Client: The target is a bacterial sensor histidine kinase: MTGDAVSASIAHELKQPLSAMVTNAAAGLRWISRPAPELQEATEALERIVADGHRARELIDSIRAMFQKESADKALLNLNDVIWEALALLRGELQSHGVTVRTELSEALPPVRGDHVQLQQVLVNLVTNAIESMATRRGARSLCLGSSVDASGVTVAVADNGKGLEPTEYERVFDPLFTTKPHGMGMGLAICRSIIEGHEGRLWASANEPRGAVFRFTLPASAGGLPRDANRTVGVTGSSAWPT

The starting nanobody, numbered sequentially, is: QVQLQESGGGLVQAGGSLRLSCAASGNISSIPAMGWYRQAPGKERELVASIFRSGYINYADSVKGRFTISRDNAKNTVYLQMNSLKPEDTAVYYCAAFAAIPVGGSGNEIELKDYWGQGTQVTVSS

This is the structural model for those sequences.
Amino acid sequence: MTGDAVSASIAHELKQPLSAMVTNAAAGLRWISRPAPELQEATEALERIVADGHRARELIDSIRAMFQKESADKALLNLNDVIWEALALLRGELQSHGVTVRTELSEALPPVRGDHVQLQQVLVNLVTNAIESMATRRGARSLCLGSSVDASGVTVAVADNGKGLEPTEYERVFDPLFTTKPHGMGMGLAICRSIIEGHEGRLWASANEPRGAVFRFTLPASAGGLPRDANRTVGVTGSSAWPT
Amino acid sequence: QVQLQESGGGLVQAGGSLRLSCAASGNISSIPAMGWYRQAPGKERELVASIFRSGYINYADSVKGRFTISRDNAKNTVYLQMNSLKPEDTAVYYCAAFAAIPVGGSGNEIELKDYWGQGTQVTVSS
């Protein structure tokens, strides 16, 4: 992955949500300015602006995580805690899209050694991707978060019942050059793969049954036991997501 | 459903300390985040501090170094130790929790929802 290709992909990915916000703002103003204002249409335009703003913020956060210097403070983490954090950070998006959440988390998940901020960003990106894939679904929208452990290590799964991927796309969605697509999926997933590989792990995707996609990653389990410190101070920007 | 019970507010002189606590009760699968907000008269509600189940913490700039948030996951309780209190800290303090509760008959479906306490008054006299 070259620096020029990454920079071009970043610019393209940021331009897309910004352009969409401008388009929806113009549409919203037209709906309000009619002799008989169309308030429902204006509200929908505003909702799309909010969604695009969140997408832009998530991309910026992912970029920061990718360019963050490797931390000497990598720590023992329970990935179940990181899963719950991602759900907390995305609660507004889950609610606004009417997504039913299920969990299948291992109760005795061994810790992994990792950068909390980077791994949190991976889960936020994977869950955001799942929500977006279900955005056009008219039936029940279901997100399942799973965790397990085996000889390969600790595995986390993010499963949706959205549109899924074409068979040839399951290998390609992690390619940075794929990020030039209008769908906005590629750069975030390439960043996720880079982070997971930097943790000596593997990230991949597969089809969900009867429809949708499953994104999975594994990390090596640590021999050090379960995390003990619940009161560490760490800057997490998403913790301010509670409504006011 | 989830209820939040706050305690520990009151009247204190500037420079003093108070400790707030808030316990969550109900049929709860998990509480990914808990925290404290405050609302002074004539002002909007603002975040004071929040803490994830993992122990990750966020503070408002106005309270960094003076306030300490902590939680006891086994008791579903969050605490706010407020030191070096100033008259500007006078407000109603609200406990907040982002909780996952079980729904339906499947056993693994959850509803994620914000819950708020009734508020506790903190008054700092000069």

Consultant: All structures and binding effects here are model predictions, and experiments might show something different.

Client: What does N58Y+K113N do? Binder Asn58 grazes target Ser239, and binder Lys113 grazes target Gln95.

Consultant: Predicted affinity falls. Tyr58 finds no steady partner and Asn113 still grazes Gln95, so the contacts leave the drop unexplained.

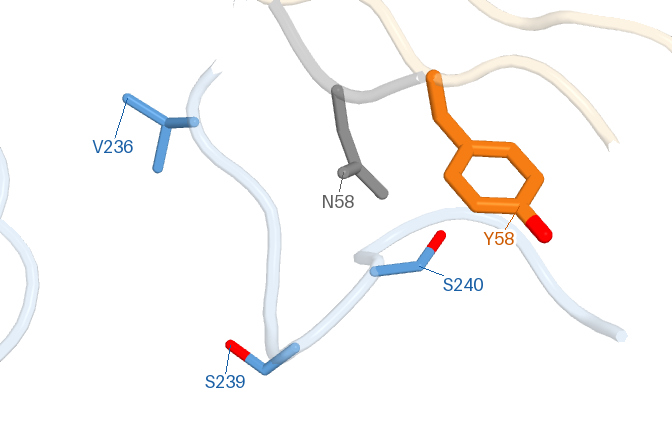
N58Y near target Val236, Ser239 and Ser240, with the old side chain gray, the new orange and target residues blue. Here and below, any dashes link polar atoms that lie close in one sampled model; the discussion ignores those that don't recur across predictions.

Client: And F52S+G55S? In CDR2, Phe52 rests against target Glu85 and Leu89, while Gly55 brushes target Ala230 and Arg232.

Consultant: Predicted affinity is about level, so the parent sequence stays. The binder shifts, Ser55 has no steady contact, and Ser52 hydrogen-bonds to Glu85, perhaps offsetting the lost Leu89 packing.

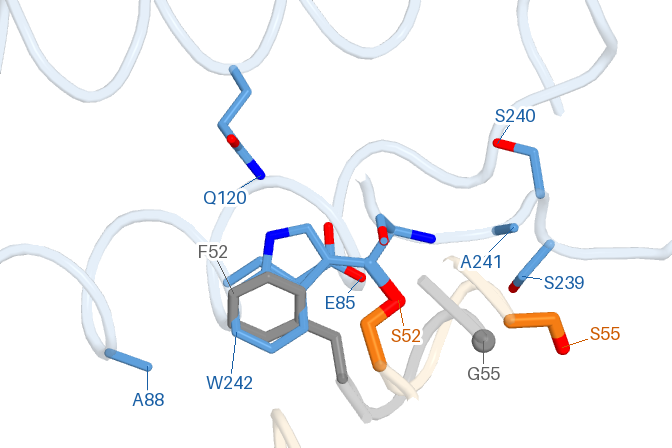
F52S+G55S with target residues including Glu85, Ala88 and Trp242.

Client: What about A33E, where CDR1's Ala33 lies against target Trp242?

Consultant: Predicted affinity rises, and A33E enters the parent sequence. In a shifted pose, Glu33 forms a salt bridge with target Arg91. A polar side chain probably suits this charged neighbor better than a methyl group.

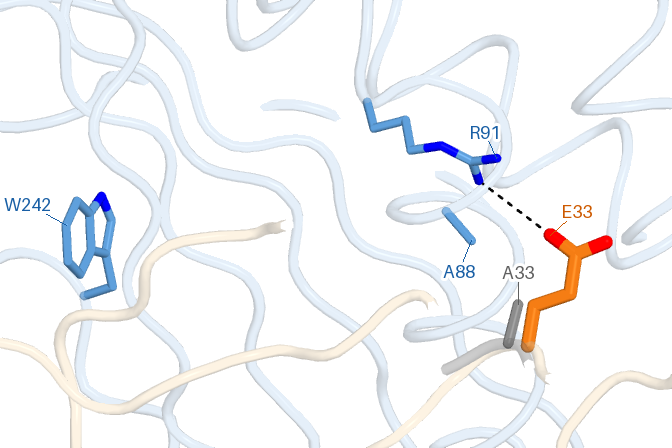
A33E with target Ala88, Arg91 and Trp242.

Client: CDR3's Phe98 sits on target Ala88 and Arg91. How does F98W fare?

Consultant: It is predicted to bind much worse. Trp98 keeps Arg91 but loses Ala88, and binder Phe52 leaves target Leu89. The larger ring seems to displace the binder.

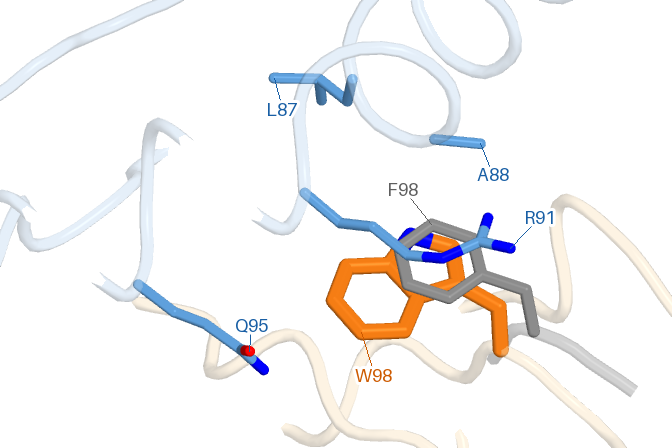
F98W with target Leu87, Ala88, Arg91 and Gln95.

Client: What if E33S replaces the glutamate that pairs with target Arg91?

Consultant: Predicted affinity hardly changes, and Glu33 stays. Ser33 only skims Arg91, which suggests that polarity here matters more than the salt bridge itself.

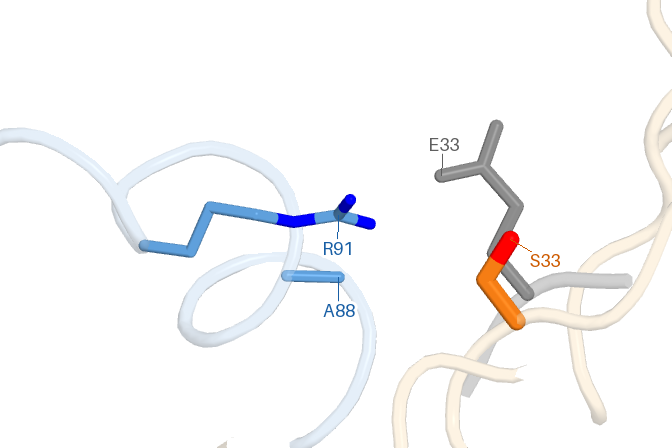
E33S with target Ala88 and Arg91.

Client: And E109I? CDR3's Glu109 lies along target strand residues Thr100 and Arg102.

Consultant: Predicted affinity falls. Ile109 keeps Arg102 but loses Thr100. A hydrophobic side chain may be a poorer match for this polar surface.

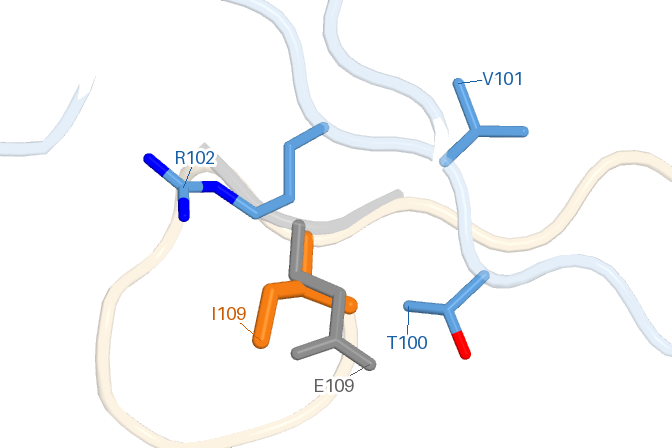
E109I with target Thr100, Val101 and Arg102.

Client: Binder Glu33 and Arg53 form salt bridges with target Arg91 and Asp81, respectively. What happens with E33P+R53K?

Consultant: Predicted affinity falls sharply. Both bridges disappear as the binder moves: Pro33 meets target Ala88 and Trp242, and Lys53 has no stable partner. Either edit could be responsible.

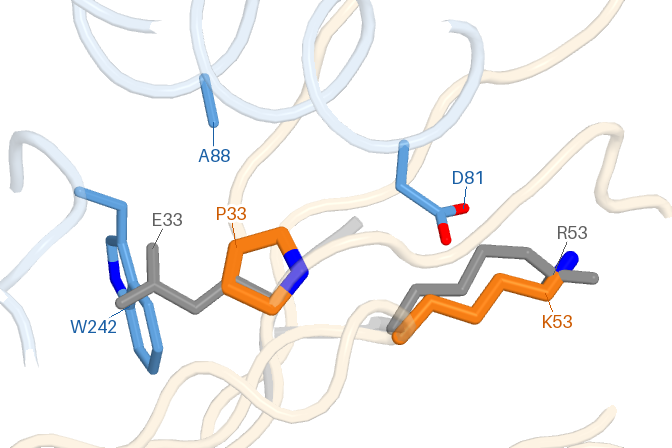
E33P+R53K with target Asp81, Ala88 and Trp242, the old binder laid onto the new pose.

Client: How about E33N+D114W? Binder Glu33 and Asp114 both pair with target Arg91.

Consultant: This variant is predicted to bind far worse, and its placement is too uncertain to read contacts. Removing both acids around Arg91 while adding bulk is a plausible cause.

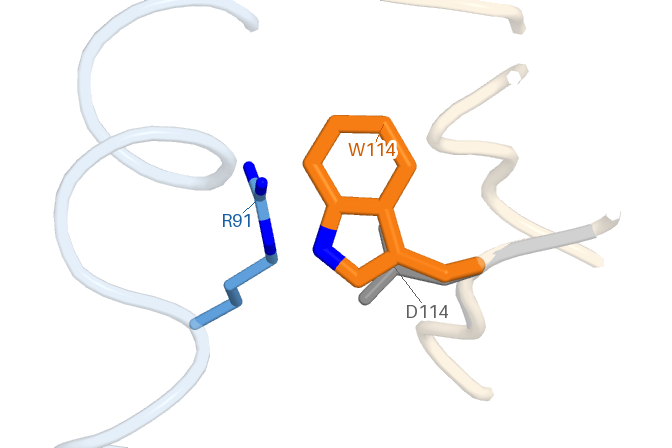
D114W with target Arg91, the variant laid onto the parent's pose.

Client: CDR3's Ala100 touches target Trp84. What does A100L do?

Consultant: Predicted affinity falls steeply. Leu100 reaches target Leu87 as well as Trp84, but the pose moves, taking binder Ser30 off Trp84 and binder Phe98 off target Ala88. The space probably suits a small residue.

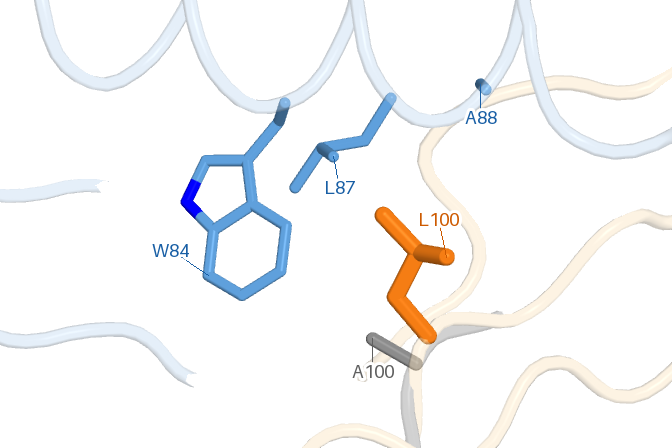
A100L with target Trp84, Leu87 and Ala88.

Client: And F52T+I110F? Binder Phe52 contacts target Glu85 and Leu89. Binder Ile110 nestles against target Trp84 and Val101, with a backbone hydrogen bond to the latter.

Consultant: It is predicted to bind much worse, with no reliable pose. Phenylalanine may crowd the isoleucine's site, though the two edits cannot be separated.

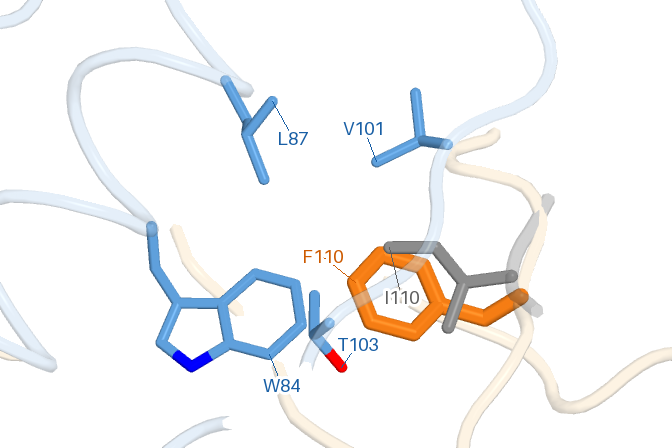
I110F with target Trp84, Leu87, Val101 and Thr103, the variant laid onto the parent's pose.

Client: What about P32F+F98W? Binder Pro32 leans on target Trp84, and binder Phe98 on target Ala88 and Arg91.

Consultant: There is a large fall in predicted affinity. The binder shifts, Phe32 meets Ala88 instead of Trp84, and Trp98 holds only Arg91. F98W is costly alone, so the share due to P32F is unclear.

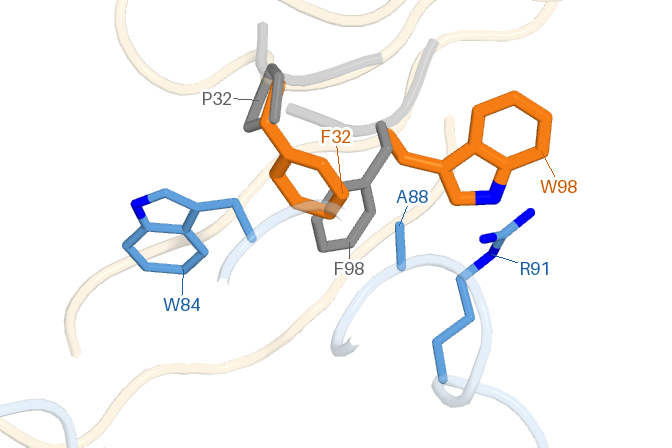
P32F+F98W with target Trp84, Ala88 and Arg91, the old binder laid onto the new pose.

Client: How does I110D fare, given binder Ile110's contacts with target Trp84 and Val101?

Consultant: Predicted affinity falls. Asp110 loses both, and its backbone bonds to target Thr103 instead, while binder Glu109 ends up near the like-charged target Glu104. The hydrophobic site probably disfavors a charge, letting the loop slip along the strand.

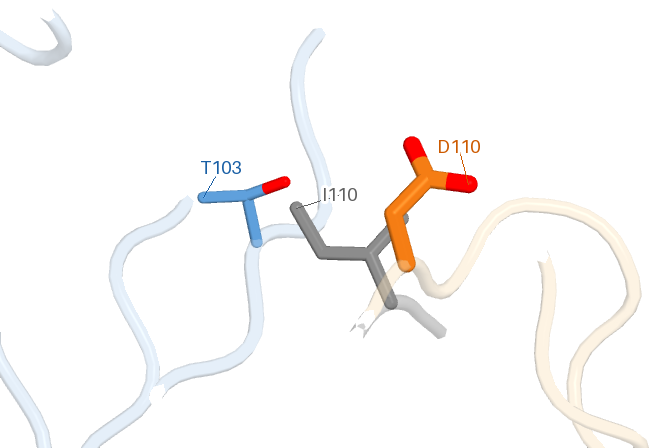
I110D with target Thr103, the old binder laid onto the new pose.

Client: And R53S+A100I? Binder Arg53 pairs with target Asp81, and binder Ala100 touches target Trp84.

Consultant: The variant is predicted to bind worse. Ser53 loses the salt bridge, and although Ile100 still touches Trp84, binder Ser30 no longer does. Lost charge and added bulk may both contribute.

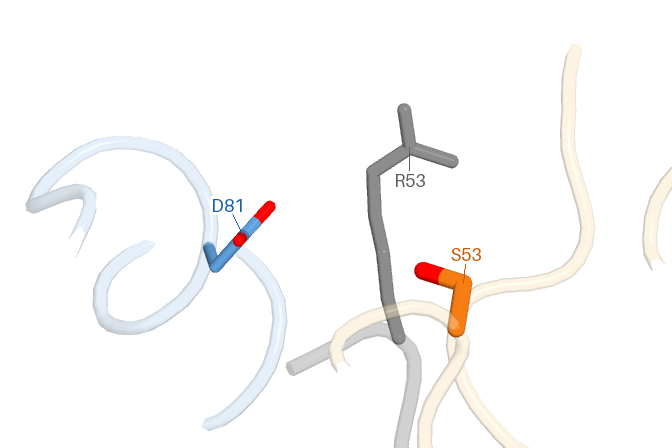
R53S with target Asp81.

Client: What does S54G+L112R do? Binder Ser54 touches target Asp81 and hydrogen-bonds to Glu85, while binder Leu112 sits against target Val101.

Consultant: Predicted affinity falls a long way, and no dependable pose emerges. Glycine removes a hydroxyl and arginine brings charge to a hydrophobic contact, and either might explain it.

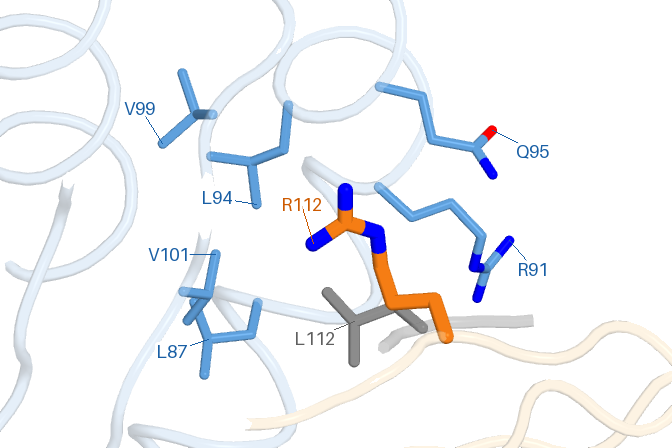
L112R with target residues including Arg91, Leu94, Gln95 and Val101.

Client: What if E109G removes the binder side chain lying on target Thr100 and Arg102?

Consultant: It is predicted to bind worse. Gly109 merely brushes target Val101 and Arg102. Together with E109I, this suggests that glutamate's reach and polarity suit the strand.

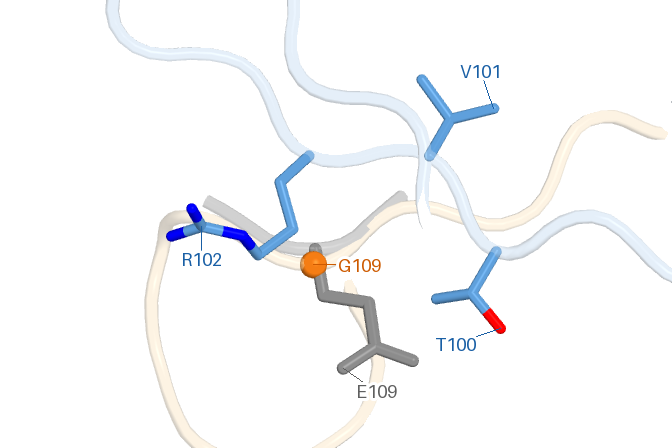
E109G with target Thr100, Val101 and Arg102.

Client: And P32R+N108K? Binder Pro32 contacts target Trp84, and binder Asn108 shares a backbone hydrogen bond with target Thr103.

Consultant: Predicted affinity rises, and both edits join the parent sequence. Arg32 lies on Trp84, while Lys108 keeps the backbone bond and adds contact with target Glu104. The pose adjusts, bringing binder Ile31, Met34 and Arg53 onto target Trp242. A cation beside an aromatic ring could help, as could lysine beside an acid.

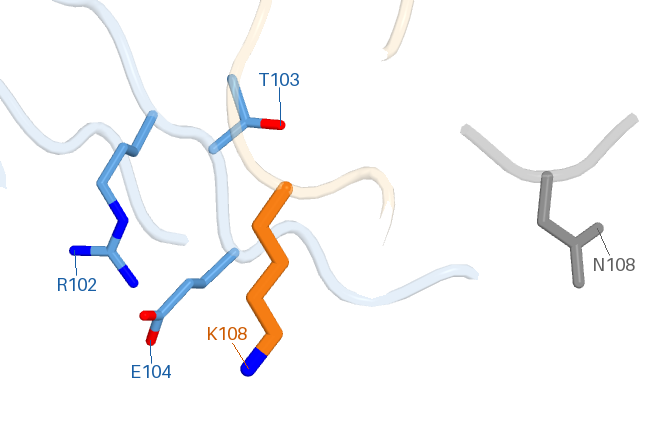
N108K with target Arg102, Thr103 and Glu104, the old binder laid onto the new pose.

Client: What about R32A, trimming the arginine that lies on target Trp84?

Consultant: Predicted affinity falls sharply. Ala32 still touches Trp84, but binder Arg71 loses its hydrogen bond to target Ser240. Arginine's length or charge appears important in this pose, while Lys108's own contribution remains unknown.

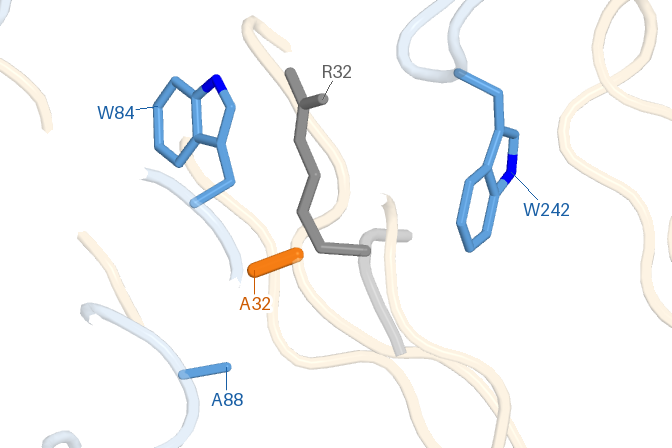
R32A with target Trp84, Ala88 and Trp242.

Client: Which design comes out best overall?

Consultant: P32R+A33E+N108K, which is predicted to bind far better than the start, with a confidently modelled interface: QVQLQESGGGLVQAGGSLRLSCAASGNISSIREMGWYRQAPGKERELVASIFRSGYINYADSVKGRFTISRDNAKNTVYLQMNSLKPEDTAVYYCAAFAAIPVGGSGKEIELKDYWGQGTQVTVSS

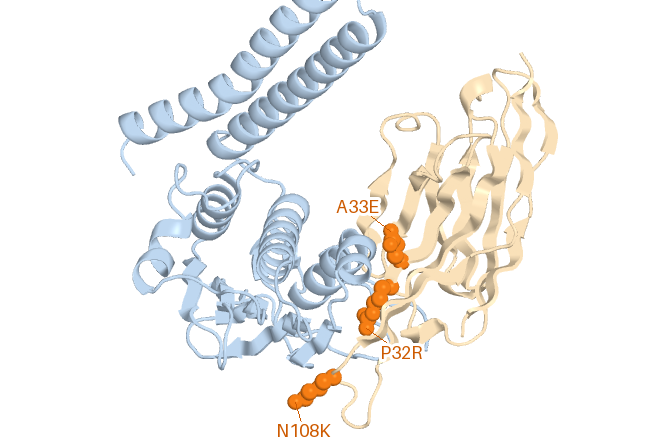
The final complex, with the target pale blue, the binder pale orange and side chains that differ from the start as orange spheres.

Client: So what does this target want from a binder?

Consultant: Along the target helix bearing Trp84 and Arg91, the predictions favor binder Arg32, a small Ala100 and a hydrophobic Ile110 around the tryptophan. Around Arg91 they favor binder Phe98 and a polar residue at 33, either glutamate or serine, alongside the Asp114 salt bridge.

On the target strand, they favor backbone hydrogen bonds from binder positions 108 and 110 to target Thr103 and Val101, with glutamate kept at 109. Binder Phe52 and Ser54 cover target Glu85, and binder Ile31, Met34, Arg53 and Arg71 gather on target Trp242, though none of these is varied alone.

The predictions argue against extra bulk at binder positions 98 and 100, an acid at 110, isoleucine or glycine at 109, and cutting Arg32 back to alanine.